Changing a minibinder against an ancillary SecYEG translocon subunit

The target was the ancillary SecYEG translocon subunit from Pasteurellaceae, shown here as what may be a single domain: MSYITEEQQVEELKSWWKENSKVIIATFILVVGGVLGWRYWQTHQINSRMATSNEYEQVVQAYLQNPQVNTEVLQKFVDENKDSSYAVFALFARAKSAVEQNNPALAESSFQQAVQISRDDNLRTIAALRLAELQVQQQNYDAAQTTLNNVSDNAWAGSKQQLIGDILLAKGEQQAARQAYQQALESANLNVSDRQLLQLKIDSLAQ

The starting binder was: MAFNPEKDQLRAFVYKHRKDNDISDDLIERVASGDDEALEEFFSKVDRNEFYAKEDDPDAFYAAYRRLKAEQ

The predicted pose of the binder on its target:
């Protein structure tokens, strides 16, 4: 009857540990490293969103206080944040400033860029409607019609049809304009004051 | 042309939730006008967790609302 000696038991344990400890330690390091890396990436993602929000506020505030000095700072923010709604919001702020300063070229450029980069369908549609409204105000009726052709007929159909009516009226097509305004009134997305204005426009075109 | 970028931002956020939550056009415009009671009504109809899950930039809504209130 032979016993495994204490020396043989220790050597078998050492051999087992020598052969398996590298895998066990490596697996532990990968799990811990994976958990730490995953937590770092999550924290970085949250901080990145907060940094974009804070940068937006600073960039837009600086731009609105002095647009001529801060033109490039705002455009750089937009270029670096095209996948964020904040880039579109910055372009809306620039467009408002441009309208107030009677700079329709910059307002148009700002709305065009907002349409181009918007990933949210509602935000893109609002940008396109503001672009078309500006184009109508500038008497660029063919450009406005092209812009409106890209606007969905869904939730925004009322605003779209109102602008179509304005274009048709400018072209002297009074009956078609009246019809477009009537279609705008059938939309559920117009507020009370817009409905009242539309009704006044329709009444002014009555035969 | 007169427009308010903060109102347009708020409209874009609220319209996204219109189909699933019975949100009226009047409620949308009241929220976009900075009406705190309308905002409470909106979130009584739209679960805040579902609102945040649907938005890529959910904090942008509150930031736009705060900016609008500061203009008033």
């Amino acid at each position: 009857m032979s016993y495994i000696t204490e020396e043989q038991q220790v050597e078998e344990l050492k051999s087992w540990w020598k052969e398996n400890s590298k895998v066990i330690i490596a697996t532990f390091i990968l799990v811990v490293g994976g958990v730490l890396g995953w937590r770092y990436w999550q924290t970085h993602q949250i901080n990145s969103r907060m940094a974009t929000s804070n940068e937006y506020e600073q960039v837009v505030q600086a731009y609105l206080q002095n647009p001529q000095v801060n033109t490039e700072v705002l455009q750089k923010f937009v270029d670096e944040n095209k996948d964020s709604s904040y880039a579109v919001f910055a372009l809306f702020a620039r467009a408002k400033s441009a309208v107030e300063q009677n700079n329709p070229a910059l307002a148009e450029s700002s709305f065009q860029q907002a349409v181009q980069i918007s990933r949210d369908d509602n935000l893109r549609t609002i940008a396109a409607l503001r672009l078309a409204e500006l184009q109508v105000q500038q008497q660029n009726y063919d450009a406005a019609q092209t812009t409106l052709n890209n606007v969905s007929d869904n939730a925004w159909a009322g605003s779209k049809q109102q602008l179509i009516g304005d274009i048709l009226l400018a072209k002297g097509e009074q009956q078609a304009a009246r019809q477009a305004y009537q279609q705008a009134l059938e939309s559920a997305n117009l507020n009370v004051s817009d409905r009242q204005l539309l009704q006044l426009k329709i009444d002014s075109l009555a035969q | 042309m007169a427009f308010n970028p903060e109102k347009d931002q708020l409209r874009a956020f609220v319209y996204k939730h219109r189909k699933d939550n019975d949100i009226s056009d009047d409620l949308i415009e009241r929220v976009a006008s900075g009406d705190d009671e309308a905002l409470e009504e909106f979130f009584s109809k739209v679960d805040r967790n579902e609102f945040y899950a649907k938005e890529d930039d959910p904090d942008a809504f509150y930031a736009a609302y705060r900016r609008l209130k500061a203009e008033q």

All structures and effects on binding described here were computed by a model, and none was measured.

The first round tried M1Y in the binder's opening loop, where Met1 lay against the target's Val99, Phe111, Arg130, Glu133 and Leu134 and made a backbone hydrogen bond to Gln137. The change was predicted to weaken binding. Tyrosine touched only Glu133, which suggests that a flexible chain fitted this partly hydrophobic site better than a rigid, polar-tipped ring.

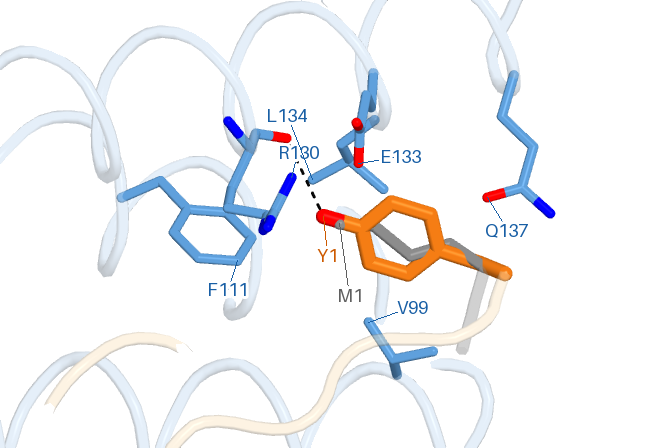
M1Y near the target's Val99, Phe111, Arg130 and Leu134, with the old side chain gray, the new one orange and target residues blue. Here and below, any dashes link polar atoms that lie close in one sampled model; the text follows the consensus of the predictions, so the two can differ.

D57E lengthened a binder loop residue that hydrogen-bonded to the target's Ser84 and the backbone of Ser85. The variant ranked about level with the starting design and was not kept. Glutamate preserved those bonds and added contact with Ser85 and Tyr86, perhaps offset by the cost of ordering a longer side chain.

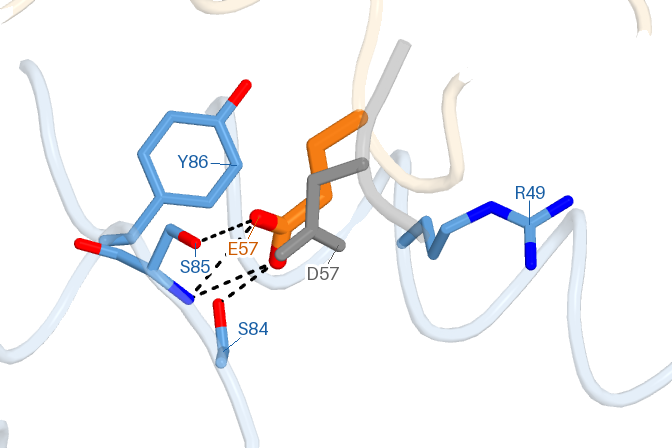
D57E beside the target's Ser84, Ser85 and Tyr86.

Q9I/D25N changed Gln9 in the binder's first helix, which rested on the target's Phe89, and Asp25 in the second, which met the target's Asn189. The pair was predicted to strengthen binding and became the incumbent, the best design so far. Ile9 offered Phe89 a fully nonpolar partner, while Asn25 added packing and a hydrogen bond at the backbone of the target's Ala188. Either could have supplied the gain.

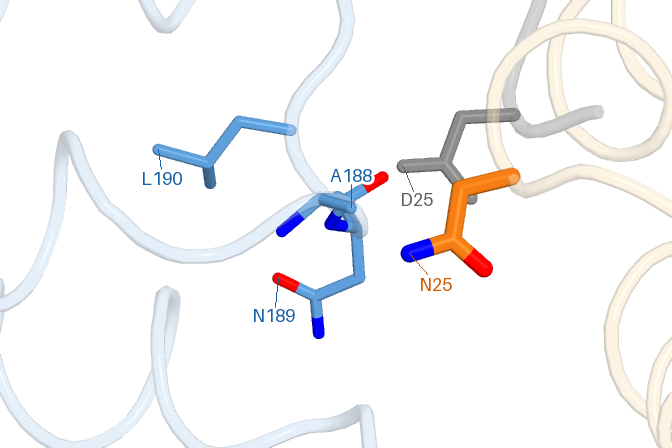
D25N beside the target's Ala188 and Asn189.

Y15W enlarged a first-helix ring that leaned on the target's Asn122, Ala155 and Trp156. It made little difference to the prediction, and the incumbent stayed. Tryptophan also reached the target's Asn189, but extra surface here apparently earned nothing.

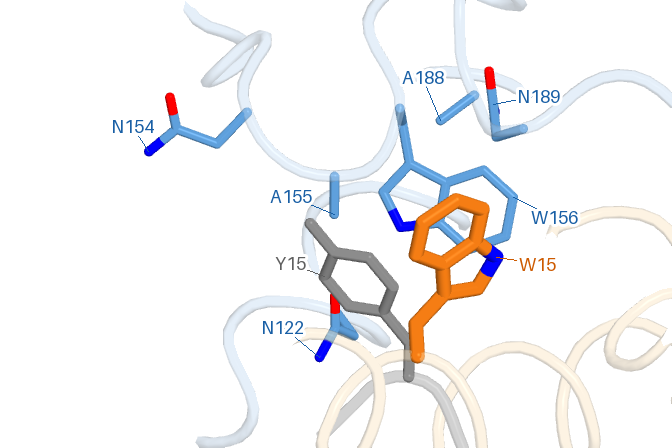
Y15W near the target's Asn122, Ala155, Trp156 and Asn189.

I9A shortened the binder side chain lying on the target's Phe89. The result was a poorer predicted binder. Alanine still touched the ring but probably covered less of it, and contacts shifted around binder residues 25 and 57. Nonpolar bulk seemed useful at position 9.

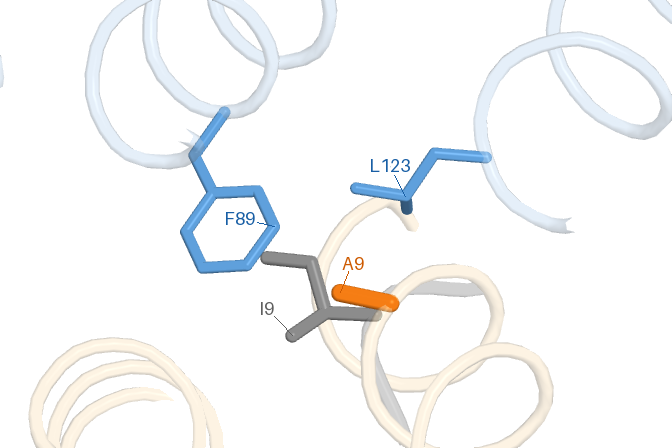
I9A beside the target's Phe89 and Leu123.

D57F replaced the binder aspartate that bonded to the target's Ser84 and Ser85 and touched Tyr86. It came out behind in the prediction. The ring settled against Ser85, Tyr86 and Phe89 but could not make the hydrogen bonds, and the binder's Phe13 lost Phe89. Since glutamate had been tolerated, this site appeared to prefer a polar group.

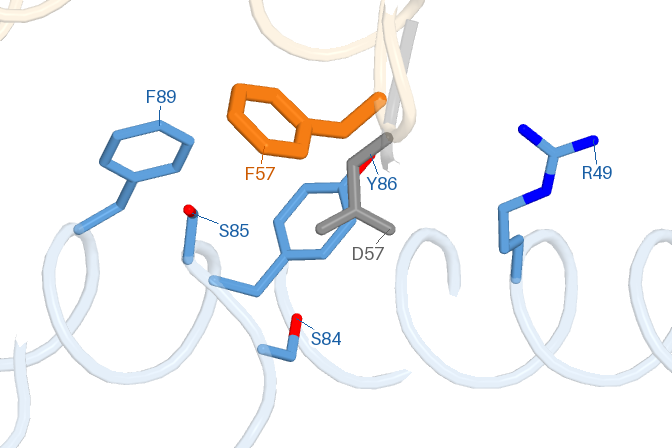
D57F near the target's Ser84, Ser85, Tyr86 and Phe89.

N25Y altered the binder asparagine that packed against the target's Ala188 and Asn189 and bonded to the Ala188 backbone. This variant ranked better and took over as the incumbent. Tyrosine gave up the hydrogen bond but spread across Ala155 as well as Ala188 and Asn189. A broad ring spanning these target loops was likely worth more than the polar contact.

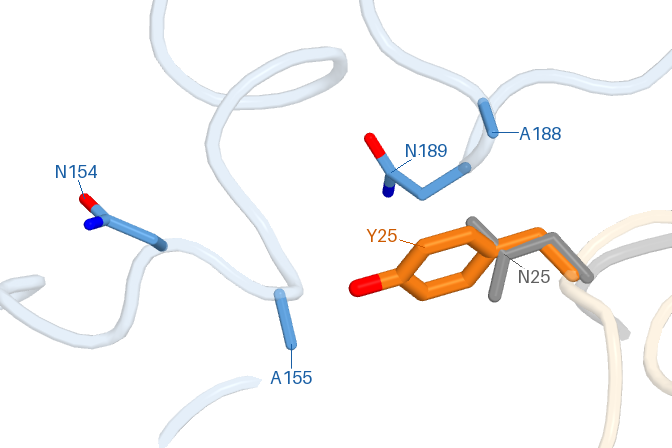
N25Y among the target's Ala155, Ala188 and Asn189.

Y15A removed the binder ring next to the target's Asn122, Ala155 and Trp156. The change was predicted to be harmless, though with no gain it was set aside. Alanine still met Asn122 and Trp156. With larger and smaller residues faring alike, the ring seemed to contribute little.

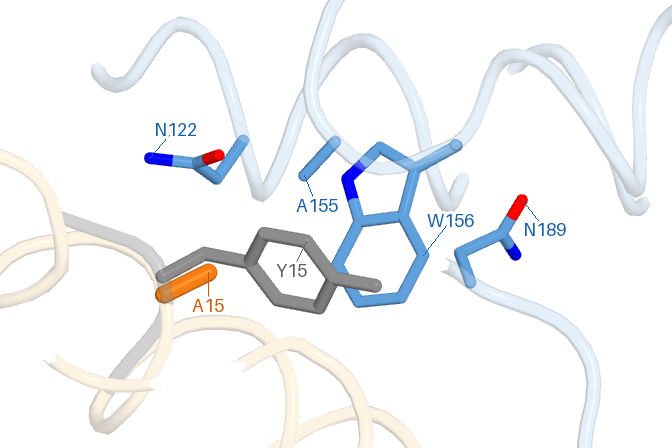
Y15A near the target's Asn122, Ala155 and Trp156.

A12V/K16R/Y25K changed the binder's Ala12, which touched the target's Leu123, Lys16, which formed a salt bridge with Asp120, and Tyr25, which covered Ala155, Ala188 and Asn189. The combination ranked worse. Val12 added the target's Ile126 and Arg16 kept the salt bridge, but Lys25 no longer reached Ala155. Losing the recently gained ring was a plausible cause, although it was not tested alone.

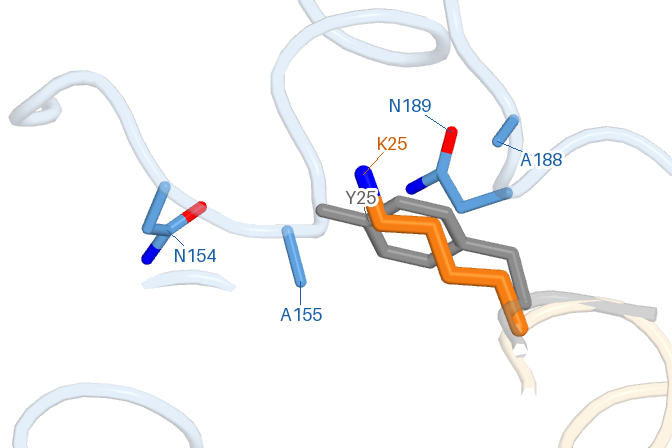
Y25K beside the target's Ala155, Ala188 and Asn189.

D8P/R11F/Y15S fell entirely in the binder's first helix. Asp8 had packed against the target's Phe92 and Ile126 and paired with Arg130, Arg11 had sat near that same positive charge, and Tyr15 had touched Asn122, Ala155 and Trp156. Predicted binding weakened sharply, and the model could not place the binder reliably. There were no new contacts to interpret, but proline would remove the salt bridge and could distort the helix.

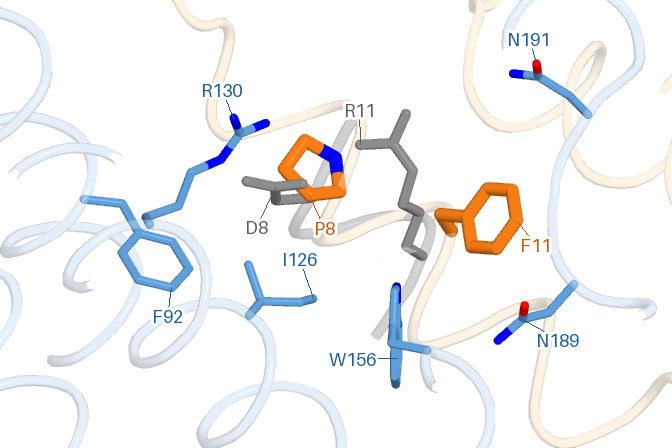
D8P and R11F with the target's Phe92, Ile126, Arg130 and Trp156.

Y15A/K54L again trimmed the ring beside the target's Asn122, Ala155 and Trp156, and also changed Lys54, a residue in the binder's fourth helix with no consistent target partner. The ranking hardly moved, and the incumbent remained. Ala15 behaved as before, and Leu54 found no lasting contact either.

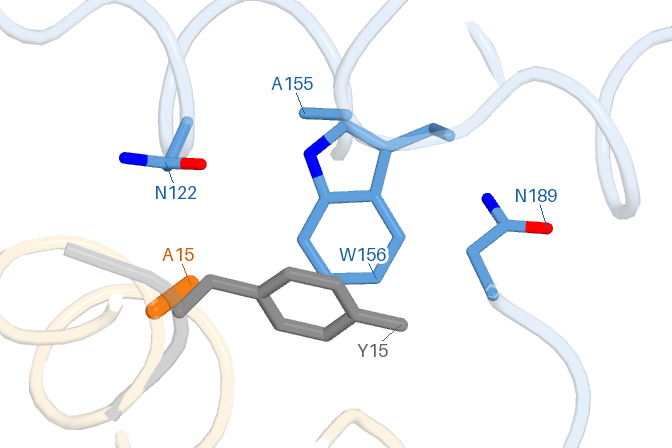
Y15A, from Y15A/K54L, near the target's Asn122 and Trp156.

A60V/R67W enlarged residues of the binder's fifth helix. Ala60 had nestled against the target's Tyr86 and Phe89, and Arg67 had formed a salt bridge with the target's Glu57. The variant was a far poorer predicted binder. Val60 added Ser85, while Trp67 traded the salt bridge for Phe89, Ala93 and Lys96. The binder's Asp8, Tyr15 and Tyr25 each lost a partner, so the added bulk may have shifted the whole binder, though neither change could be singled out.

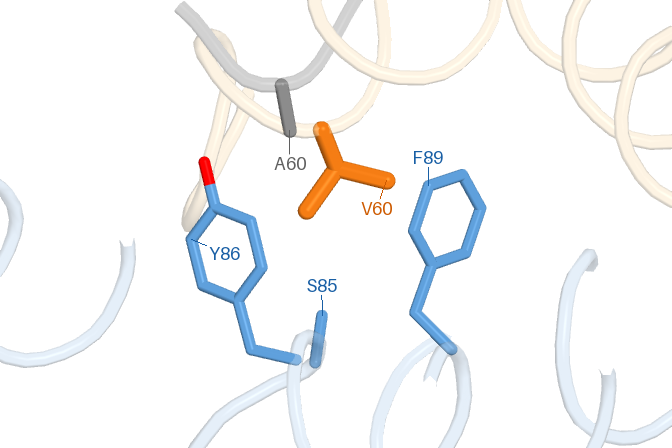
A60V against the target's Ser85, Tyr86 and Phe89.

F3L/D57E/A60G involved the binder's Phe3, which lay among the target's Ala95, Lys96, Phe111 and Arg130, along with Asp57, on Tyr86, and Ala60, on Tyr86 and Phe89. Together the changes were predicted to be harmful. Leu3 gained Val99 but left Ala95 and Arg130, and the binder's Met1 lost part of its hold. Glu57 bonded to Ser84, while Gly60 kept only a backbone hydrogen bond to Tyr86. As D57E alone had been neutral earlier, reduced packing at position 3 or 60 was the likelier cause.

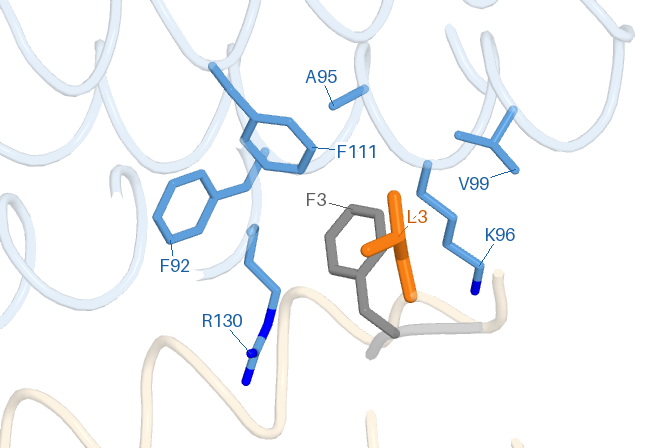
F3L among the target's Ala95, Lys96, Val99, Phe111 and Arg130.

A12Y/Y15A/R66D changed the binder's Ala12, on the target's Leu123, Tyr15, on Asn122, Ala155 and Trp156, and fifth-helix Arg66, which had no regular contact. It came out ahead in the prediction and became the incumbent. Tyr12 reached Ser85, Phe89 and Asp120 as well as Leu123, while Ala15 kept Asn122 and Trp156 and Asp66 stayed clear of the target. The binder's Lys16 lost its salt bridge to Asp120. A ring filling space that alanine had left open was the most likely explanation, but A12Y was not isolated.

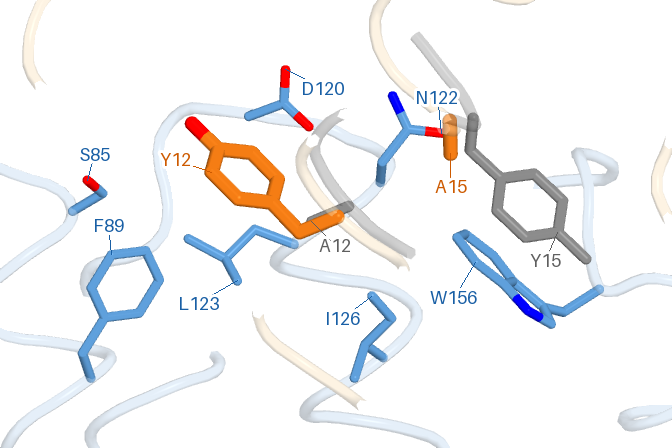
A12Y and Y15A near the target's Ser85, Phe89, Asp120, Leu123 and Trp156.

Y12I/R18Y/E55R replaced that ring between the target's Ser85, Phe89, Asp120 and Leu123, together with the binder's Arg18, which grazed Ala155, and loop residue Glu55, which made a backbone hydrogen bond to Arg49. The design ranked much worse and yielded no trustworthy arrangement of the complex. Isoleucine may have lacked the ring's reach, and Arg55 may have been repelled by the target's Arg49, but there were no contacts with which to check either idea.

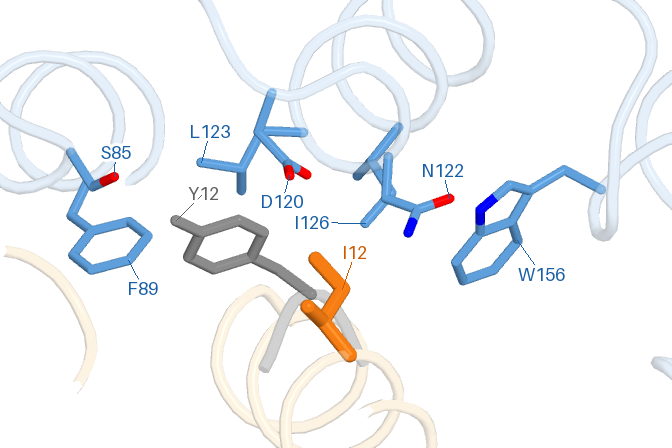
Y12I with the target's Ser85, Phe89, Asp120 and Leu123.

D8P was then tried alone, removing the binder aspartate that touched the target's Phe92 and Ile126 and paired with Arg130. It was predicted to weaken binding greatly. Proline kept only Phe92, and the binder's Met1 came away from Phe111, Arg130 and Leu134. The lost charge pair, a disturbed helix or both probably unseated this end of the binder, which could also account for the earlier result with D8P/R11F/Y15S.

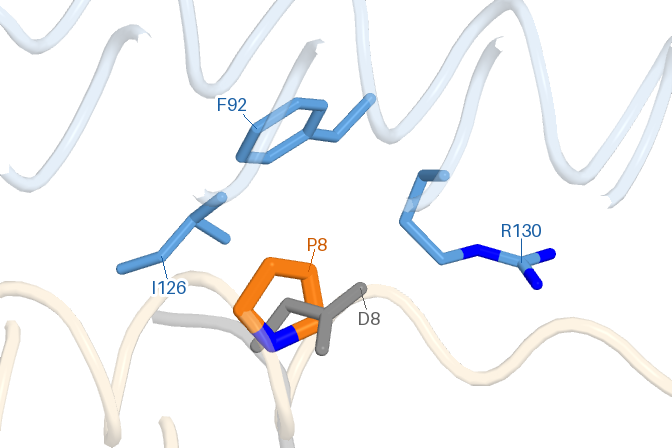
D8P beside the target's Phe92, Ile126 and Arg130.

Y12D put an acid in place of the binder ring that contacted the target's Ser85, Phe89, Asp120 and Leu123. The variant fell far behind in the prediction. Aspartate packed only against Leu123 and brought its negative charge close to Asp120. Lost packing and repulsion probably acted together, consistent with an important role for Tyr12.

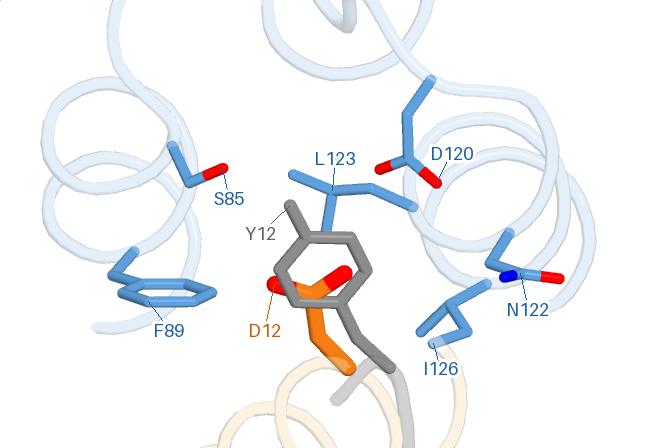
Y12D near the target's Phe89, Asp120 and Leu123.

P5L/D56L changed Pro5, early in the binder's first helix and against the target's Phe92 and Lys96, and loop residue Asp56, which only brushed Arg49. The pair ranked worse. Leu5 kept Phe92 but exchanged Lys96 for Ala93, and Leu56 remained at the fringe of Arg49. These small shifts did not clearly explain the loss.

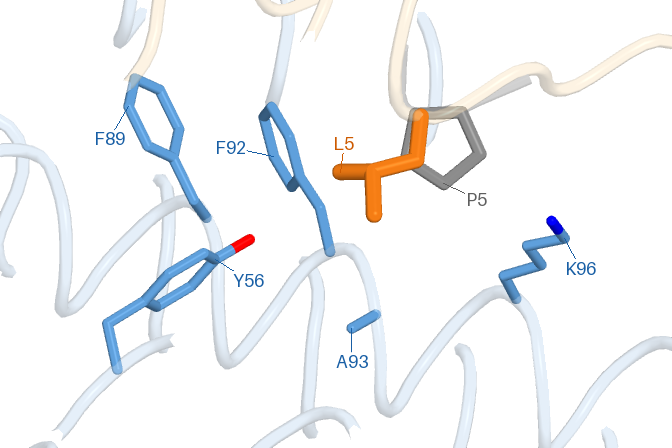
P5L near the target's Phe92, Ala93 and Lys96.

The best design overall was therefore the incumbent formed by A12Y/Y15A/R66D. It carried Q9I/A12Y/Y15A/D25Y/R66D relative to the start and was a far better predicted binder, with a confidently modelled interface.

Its sequence was: MAFNPEKDILRYFVAKHRKDNDISYDLIERVASGDDEALEEFFSKVDRNEFYAKEDDPDAFYAAYDRLKAEQ

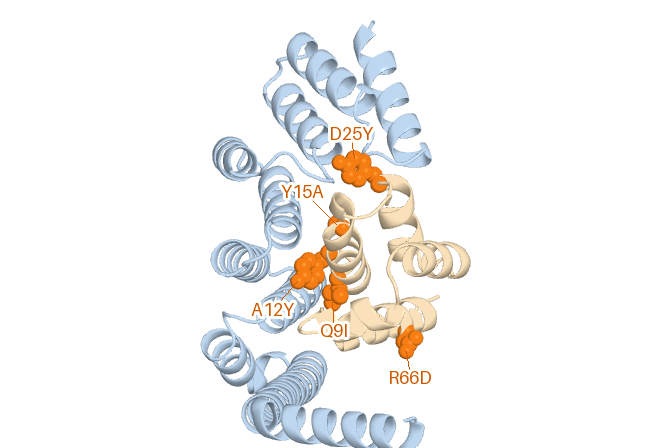
The final complex, with the target pale blue, the binder pale orange and side chains that differ from the start as orange spheres.

For this target, the predictions favored an interface carried by the binder's first helix and opening loop. They preferred a sizeable nonpolar residue at binder position 9 on the target's Phe89, tyrosine at 12 between Phe89 and Leu123, and aspartate at 8 facing Arg130. Methionine at 1 and, less certainly, phenylalanine at 3 suited the patch around the target's Phe111. Further out, they favored an aromatic ring at binder position 25 across the target's Ala155, Ala188 and Asn189, and an acidic hydrogen-bonding residue at 57 beside Ser85. Position 15 accepted large and small residues alike.

The predictions argued against proline at binder position 8, an acid at 12 near the target's Asp120, tyrosine at 1 and phenylalanine at 57. On the weaker evidence of combined changes, they also favored keeping the binder's Pro5, Ala60 and Arg67, and avoiding extra bulk along its fifth helix.